Substitutions in a minibinder against a Prochlorococcus TIR domain

The target was a TIR domain from Prochlorococcus, possibly one domain of a larger protein.

Target sequence: MNEEHWLINSSRSRVKRFMRNRQNKDKFFEYMFIDSGKIVGILGQQPPVITTREELKIDEAREEWKKFISQGWRKTKVVW

Starting minibinder, 72 residues: QYPLEGLEDVSDNAEDLIEFLFPDAVKKSVENDDDGTKVVYEIDGANVYLFYEDGELVEAYAESEEIAKLFN

The two are predicted to dock like this:
């Protein structure tokens, strides 16, 4: 439950956090949360402010990751 | 071979990221010795290599550029 995969946009103003929703017990699909957040202040001095959460089937979340990468988002470590 | 840029910075989550992105990935081997641990995945006929020292990922690369691009 603690695996978090983060993307940051090219201007370093926005982040996405991808996390498995292991609490969803649907027997046919696995689900992923995609949280959208804003970088506030100087990157690394405080956590991003998470503003929205989507829940997607894991195949759909995978396509979102690929889309964000193609748009210039990049994987980032947690520096906050 | 194509480095998985920055994957060592997310060492604890690296294998979960691989398995999220590539659901058909097969963990082919885990080899331990005095110098560390080598984990090998096969994805669509190409290998991905993870090298750990003292439980921390220190190097990762893929034989496929298409695979490596998803870790940018």
């Amino acid at each position: 439950m603690n695996e978090e995969h983060w993307l940051i946009n090219s201007s370093r103003s926005r982040v996405k956090r991808f996390m498995r929703n292991r609490q969803n017990k649907d027997k046919f699909f696995e689900y992923m949360f995609i949280d959208s957040g804003k970088i506030v202040g100087i990157l690394g001095q405080q956590p991003p402010v998470i503003t929205t959460r989507e829940e997607l089937k894991i195949d759909e979340a995978r396509e979102e990751w690929k889309k964000f990468i193609s748009q210039g988002w990049r994987k980032t470590k947690v520096v906050w | 071979q194509y480095p998985l840029e920055g994957l060592e910075d997310v060492s604890d989550n690296a294998e979960d990221l691989i398995e999220f992105l590539f659901p058909d990935a097969v963990k082919k081997s885990v080899e331990n010795d005095d110098d560390g641990t080598k984990v090998v995945y096969e994805i669509d006929g190409a290998n991905v290599y993870l090298f750990y020292e003292d439980g921390e990922l220190v190097e990762a690369y893929a034989e496929s550029e298409e695979i490596a691009k998803l870790f940018n």

The site comprised a hydrophobic patch formed by the target's F18, M32, I58, A61 and W65, bordered by H5, the acidic E3 and the basic R20, R22, R62, K75 and K77. The starting binder laid helix 2 across this patch, while helices 1 and 3 approached K75. All structures and outcomes described here were computed, and none was tested experimentally. Each step was made on, and compared with, the best design so far, called the template.

1. D16G/F20D/P23F greatly decreased predicted affinity. The binder's F20 had lain against the target's F18, M32, I58, A61, R62 and W65, and its D16 had formed salt bridges with target R20 and R22. Glycine gave up those bridges. The new aspartate paired with R22 but sat near the like-charged E3 and left the hydrophobic patch, which probably cost more than binder F23 recovered against target E30 and I58.

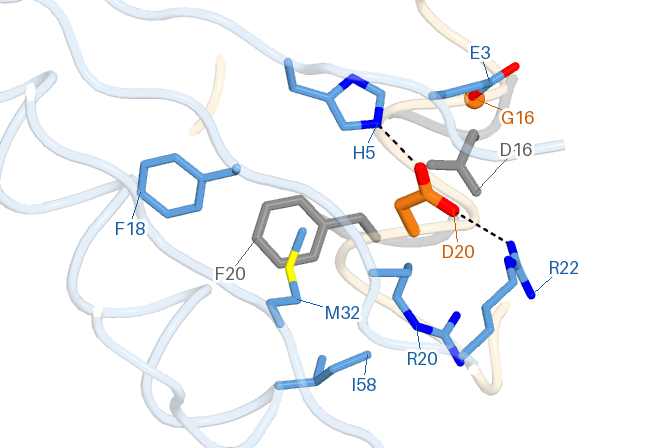
F20D and D16G near target H5, F18, R20, R22 and M32, with old side chains in gray, new ones in orange and target residues in blue. Dashes in these pictures mark polar contacts in a single prediction; only those that persist from model to model count as bonds in the text.

2. L17R/K69L gave a far poorer predicted binder, with no reliable pose. In helix 2, the binder's L17 had rested against the target's H5 and W65, whereas its K69 in helix 3 only grazed target I69. Placing a charge against the tryptophan was the likelier problem, although the substitutions were not separated.

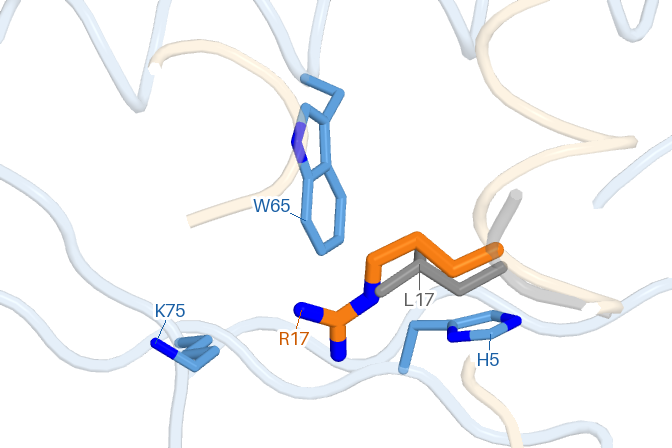
L17R beside target H5, W65 and K75.

3. L7D/L70M/F71W was predicted to impair binding. In helix 3, binder M70 kept the leucine's contacts with target W65 and K66, while W71 leaned on target K75 without the earlier backbone hydrogen bond. In helix 1, D7 lost the leucine's contact with K75 and formed no salt bridge in its place. A looser hold on this lysine may explain the decline.

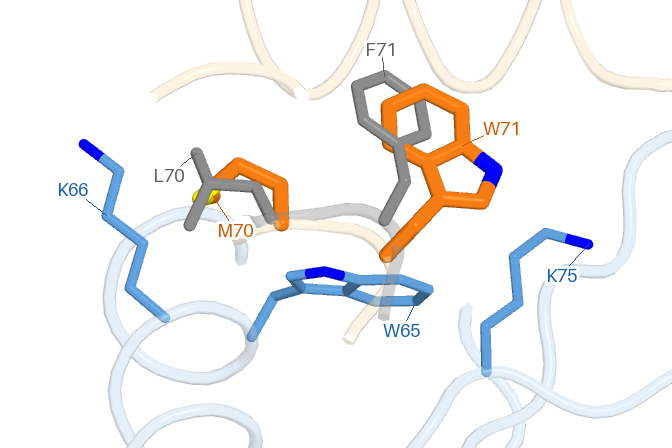
L70M and F71W with target W65, K66 and K75.

4. With P23Y/N72V, predicted affinity was lower. The binder's P23, just after helix 2, had sat against the target's R62, which tyrosine hardly reached, and binder L21 lost its backbone hydrogen bond to that arginine. The terminal V72 met target I69 and R74 but gave up a backbone hydrogen bond to K75. The new nonpolar contact apparently did not offset these losses.

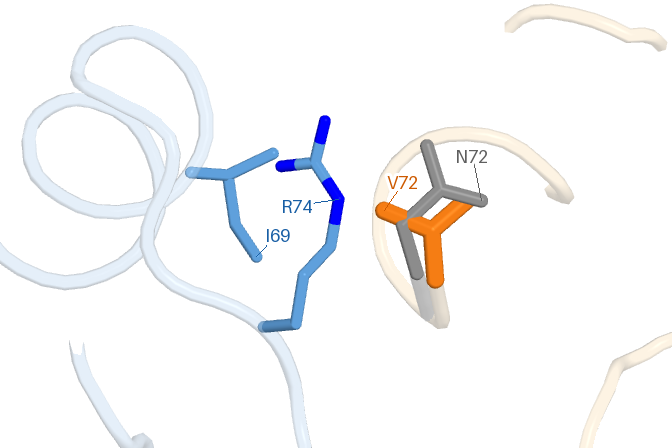
N72V next to target I69 and R74.

5. The D9Y/D16W/N72Q variant was predicted to bind much more weakly, and its pose shifted. Binder W16 hydrogen-bonded to target H5 and reached W65, but could not replace the aspartate's salt bridges to R20 and R22. Binder Y9 lay on target T76 instead of K77, and Q72 lacked the backbone bond to K75. Removing acidic side chains from beside a basic surface was a plausible cause.

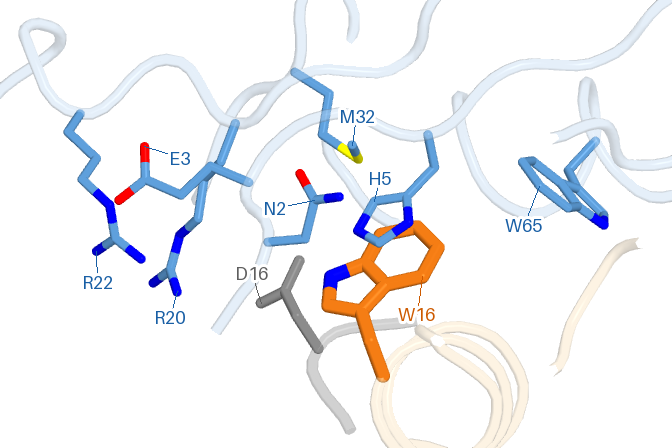
D16W among target E3, H5, R20, R22 and W65.

6. E5V/D9W/L21Y sharply reduced predicted affinity and left the pose uncertain. In the template, the binder's E5 and D9 had contacted target K75 and K77, and its L21 had lain against W65 while bonding to R62 through the backbone. Tyrosine may have been too bulky there, and helix 1 also lost negative charge, but neither explanation could be checked without a dependable structure.

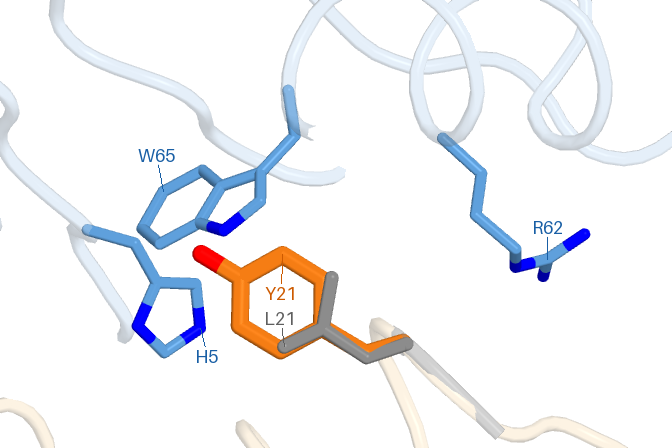
L21Y with target H5, R62 and W65, the variant laid onto the earlier design's pose.

7. F20M/P23G/F71M was predicted to impair binding severely, and the binder adopted a different pose. Its M20 still touched target F18, M32 and W65 and reached H5, but no longer met I58, A61 or R62. Binder G23 left R62, and M71 lost the backbone bond to K75. A flexible methionine may have located helix 2 less well than the flat ring did.

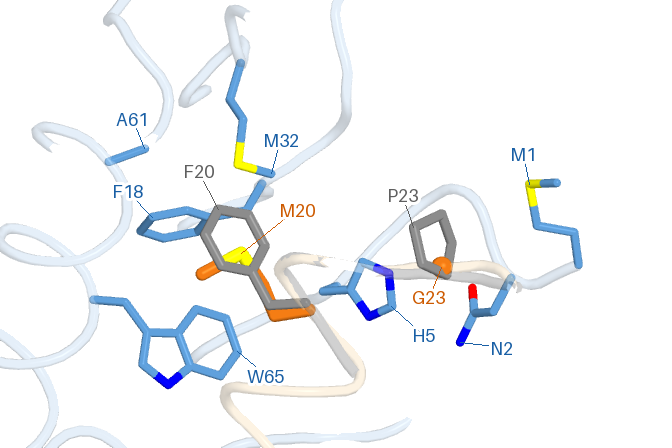
F20M and P23G near target H5, F18, M32 and W65, the old binder laid onto the new pose.

8. Predicted affinity fell steeply with D9E/F71G. Although it retained the charge, binder E9 only brushed target K77, where aspartate had made firm contact. G71 lost the backbone bond to target K75, and those from binder L21 to R62 and L70 to W65 also disappeared. Glycine may have loosened helix 3, with effects beyond its own position.

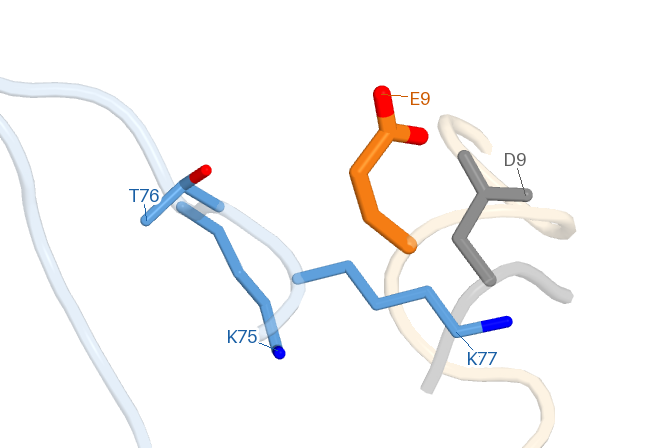
D9E alongside target K75, T76 and K77.

9. N13S/N72Q increased predicted affinity and became the template. In the loop before helix 2, the binder's N13 had touched target E3 and H5 and hydrogen-bonded to the backbone of E4; serine kept only the E3 contact. Binder Q72 preserved the backbone bond to target K75. The contacts did not explain the gain, though a smaller residue may have fitted more easily against the target's N-terminus.

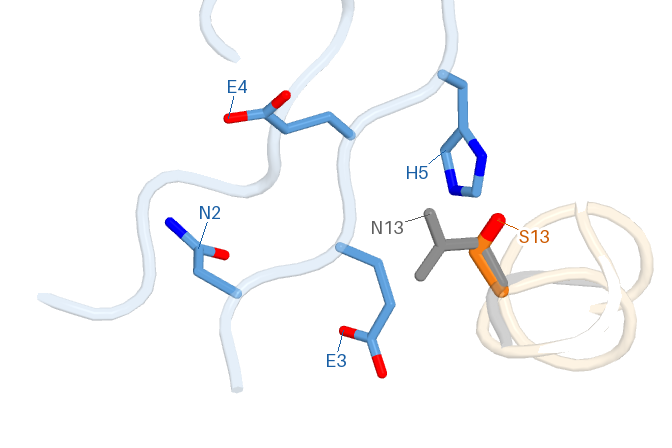
N13S with target N2, E3, E4 and H5.

10. G6A/S13D was a poorer predicted binder than the new template. In helix 1, binder A6 made the contact with target K75 that glycine had barely managed, but E5 and F71 lost their backbone bonds to that lysine. Binder D13 touched target N2 in place of E3, perhaps because a carboxylate was unwelcome near the acidic E3 and E4.

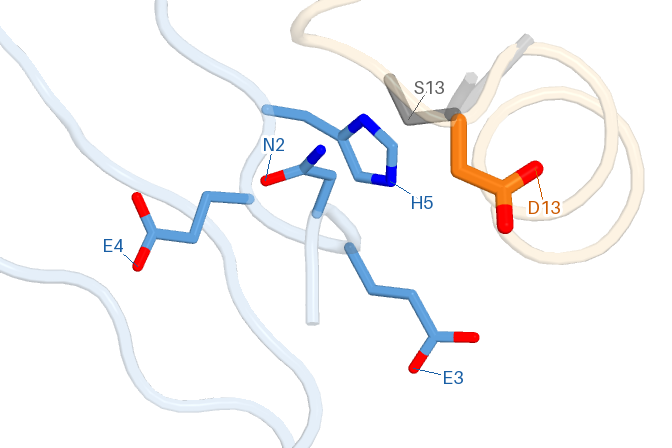
S13D near target N2, E3, E4 and H5.

11. E5T/G6A also lowered predicted affinity. Binder A6 again met target K75, and the loop gained contacts with target N2. However, binder T5 made no lasting contact, F71 lost its backbone bond to K75, and D16 lost its salt bridge to target R22. These polar losses seemed to outweigh the gains.

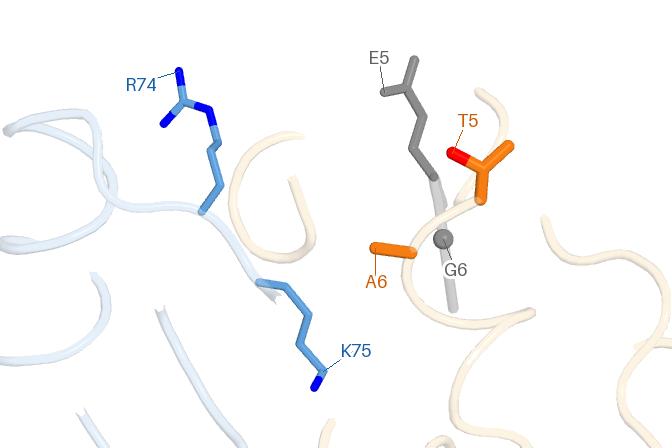
G6A and E5T beside target R74 and K75.

12. F20W/Q72Y was predicted to bind far more weakly. Binder W20 reached the same target residues as phenylalanine, yet the neighbouring D16 lost its bridge to target R22 and L21 its backbone bond to R62, suggesting that the larger ring displaced helix 2. Binder Y72 also exchanged the backbone bond to target K75 for contact with R74, so the tryptophan could not be blamed alone.

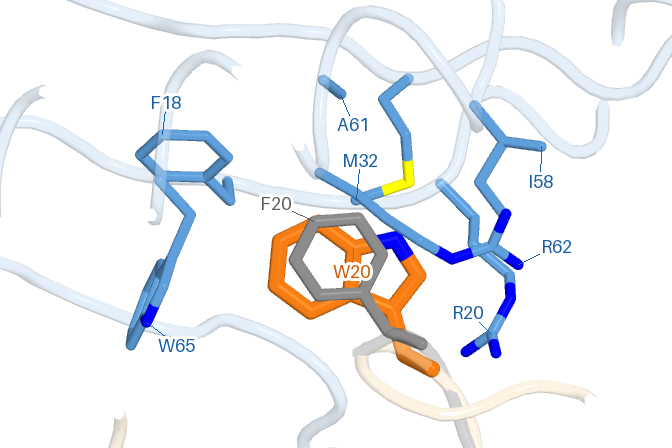
F20W amid target F18, M32, I58, A61, R62 and W65.

13. For E5T/P23E/F71L, predicted affinity decreased. Binder E23 formed a salt bridge with target R62, but lay near the like-charged D59, and binder L21 lost its backbone bond to R62. Neither T5 nor L71 kept its bond to target K75, although binder G6 gained one. Repulsion and the loss of proline's rigidity may have cancelled the value of the new ion pair.

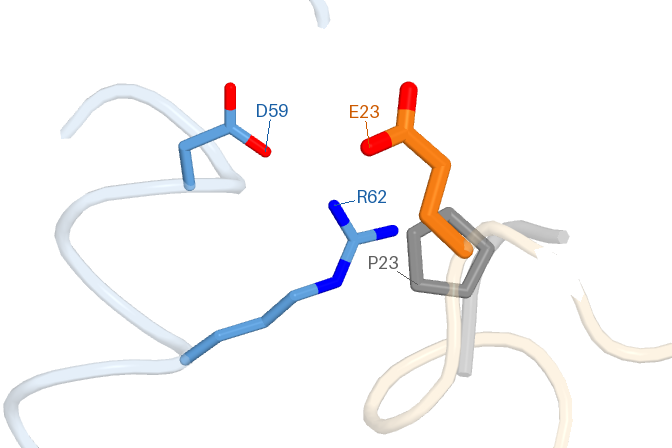
P23E with target D59 and R62.

14. G6A/V10S/F71L was predicted to improve binding and was carried forward as the template. In the loop after helix 1, binder S10 kept valine's contact with target K77 and added a hydrogen bond to K75. Binder A6 and L7 lay against K75, and D12 engaged target N2 and H5, while E5, L71 and Q72 no longer bonded to K75. G6A and F71L had each appeared in poorer predicted binders, which pointed to the serine's hydroxyl, but it was never tested alone.

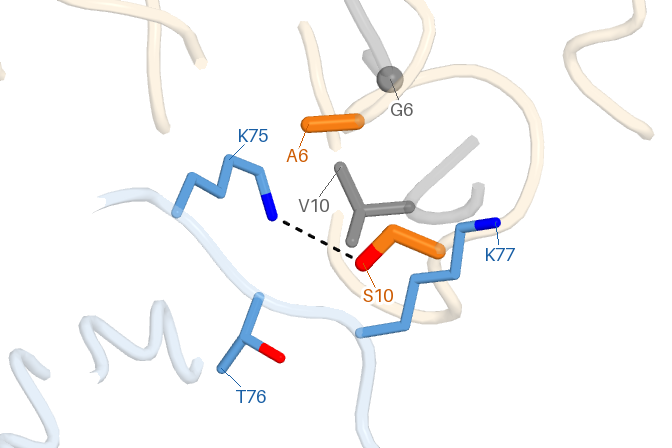
V10S and G6A with target K75, T76 and K77.

15. E19K/Y52D produced a large drop in predicted affinity. The binder's E19 in helix 2 had only skimmed target R20, as had its Y52 in strand 3 with target M1. Nevertheless, the pose shifted, and binder L7 and S10 lost interactions with target K75. Lysine may have been repelled by the nearby arginine, or aspartate may have disturbed the binder's sheet.

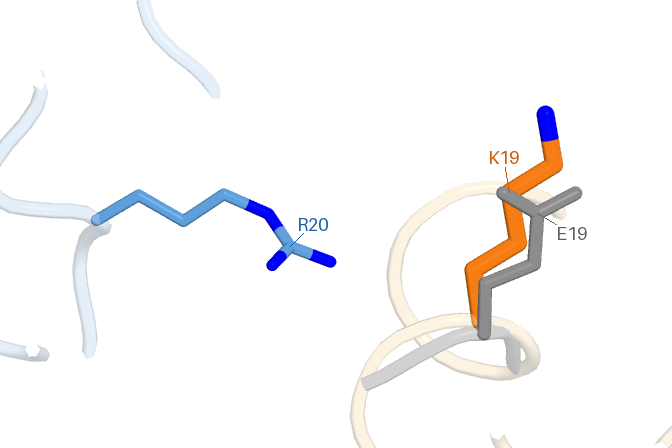
E19K near target R20.

16. F22Y/K69W/Q72E gave a much poorer predicted binder. The original residues had all been marginal to the interface. Binder W69 gained contact with target I69 and S70, whereas Y22 and E72 made no stable contact, and the distant D12 lost its hold on target N2 and H5. The local contacts did not account for so large a decline.

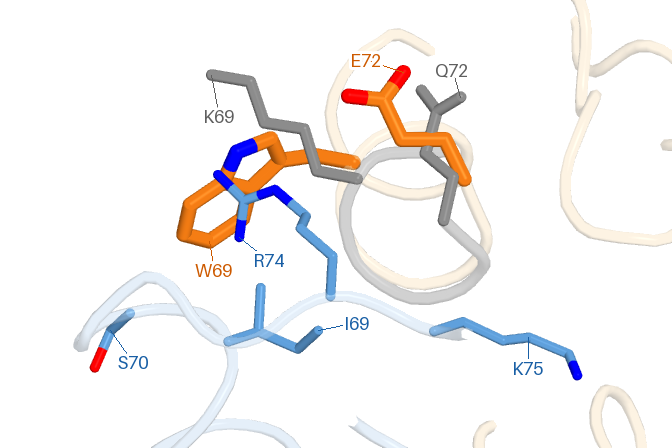
K69W and Q72E by target I69, S70, R74 and K75.

17. Predicted affinity was much lower with A6Y/S10E/S13Y, even though binder E10 formed a salt bridge with target K75 and bonded to the backbone of V78. Binder Y6 scarcely touched K75, Y13 lost the serine's backbone hydrogen bond to target N2, and D12 came away from N2 and H5. The larger side chains probably kept this segment from lying close to the target.

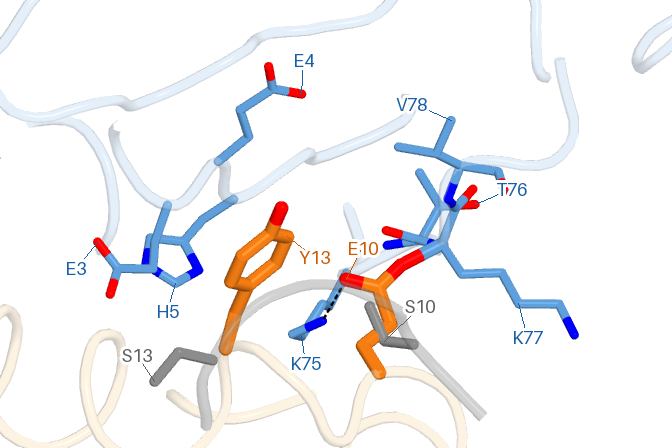
S13Y and S10E with target E3, H5, K75, K77 and V78.

18. S10H/D12N/L70A was predicted to impair binding greatly, with a shift in pose. The binder's D12 had hydrogen-bonded to target H5 and formed a salt bridge with K75; neutral asparagine did neither. Binder H10 lost the serine's bond to K75, and A70 lost the leucine's contacts with target W65, K66 and I69. The loop and helix 3 both let go, so their contributions could not be distinguished.

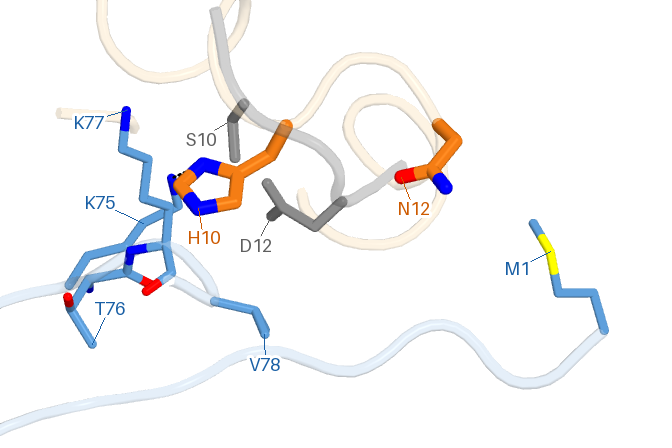
D12N and S10H near target M1, K75 and K77, the old binder laid onto the new pose.

19. F20H/E56A decreased predicted affinity drastically, and no trustworthy pose emerged. The binder's E56, in strand 4, had made no persistent target contact, which made position 20 the likelier cause. Histidine is smaller and more polar than phenylalanine and presumably suited the target's hydrophobic patch poorly.

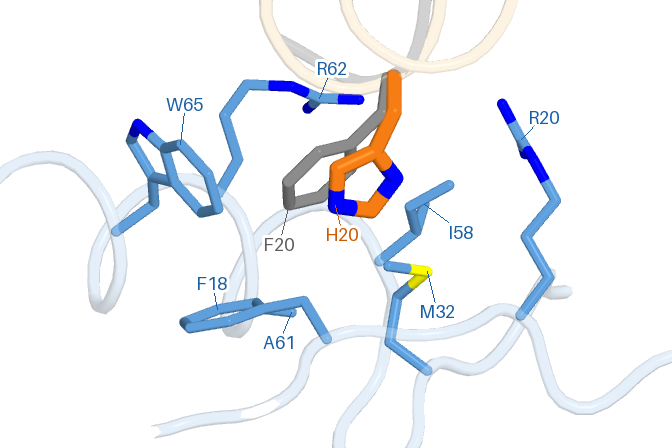
F20H with target F18, M32, I58, A61 and W65, the variant laid onto the earlier design's pose.

The best design was that of step 14, which differed from the start by G6A/V10S/N13S/F71L/N72Q. It had a confidently modelled interface and was predicted to bind much more tightly than the starting design.

Final sequence: QYPLEALEDSSDSAEDLIEFLFPDAVKKSVENDDDGTKVVYEIDGANVYLFYEDGELVEAYAESEEIAKLLQ

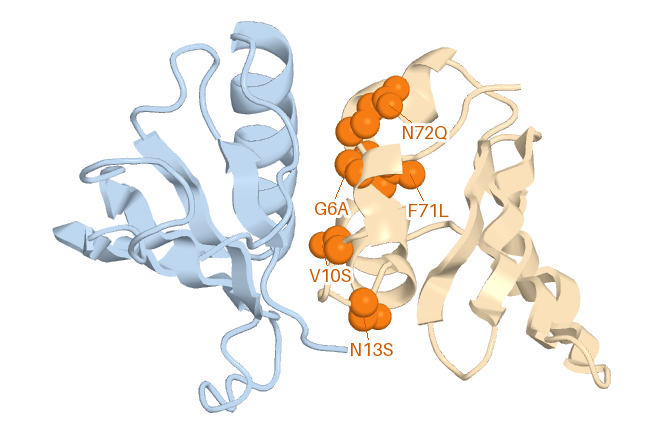
The final complex, with the target in pale blue, the binder in pale orange and the side chains that differ from the start as orange spheres.

The predictions favored a binder anchored by helix 2, although substitutions were always made in combination and individual roles remained inferences. Phenylalanine at binder position 20 covered the target's hydrophobic patch, with leucines at 17, 21 and 70 around target W65. Aspartate at 16 paired with target R20 and R22, and proline at 23 rested on R62. Along the binder's first helix and the following loop, the preferred residues were mostly compact: A6 and L7 against target K75, D9 against K77, S10 and D12 bonding to K75, and S11, D12 and S13 engaging the target's N-terminal residues.

The predictions disfavored every tested replacement of binder F20, D16 or P23, as well as arginine at 17, glycine at 71 and bulky rings at 6, 9, 10 or 13. A new salt bridge or aromatic contact did not rescue variants that lost existing interactions. Overall, the modelled target preferred a well-fitted hydrophobic anchor flanked by aspartates and small polar residues.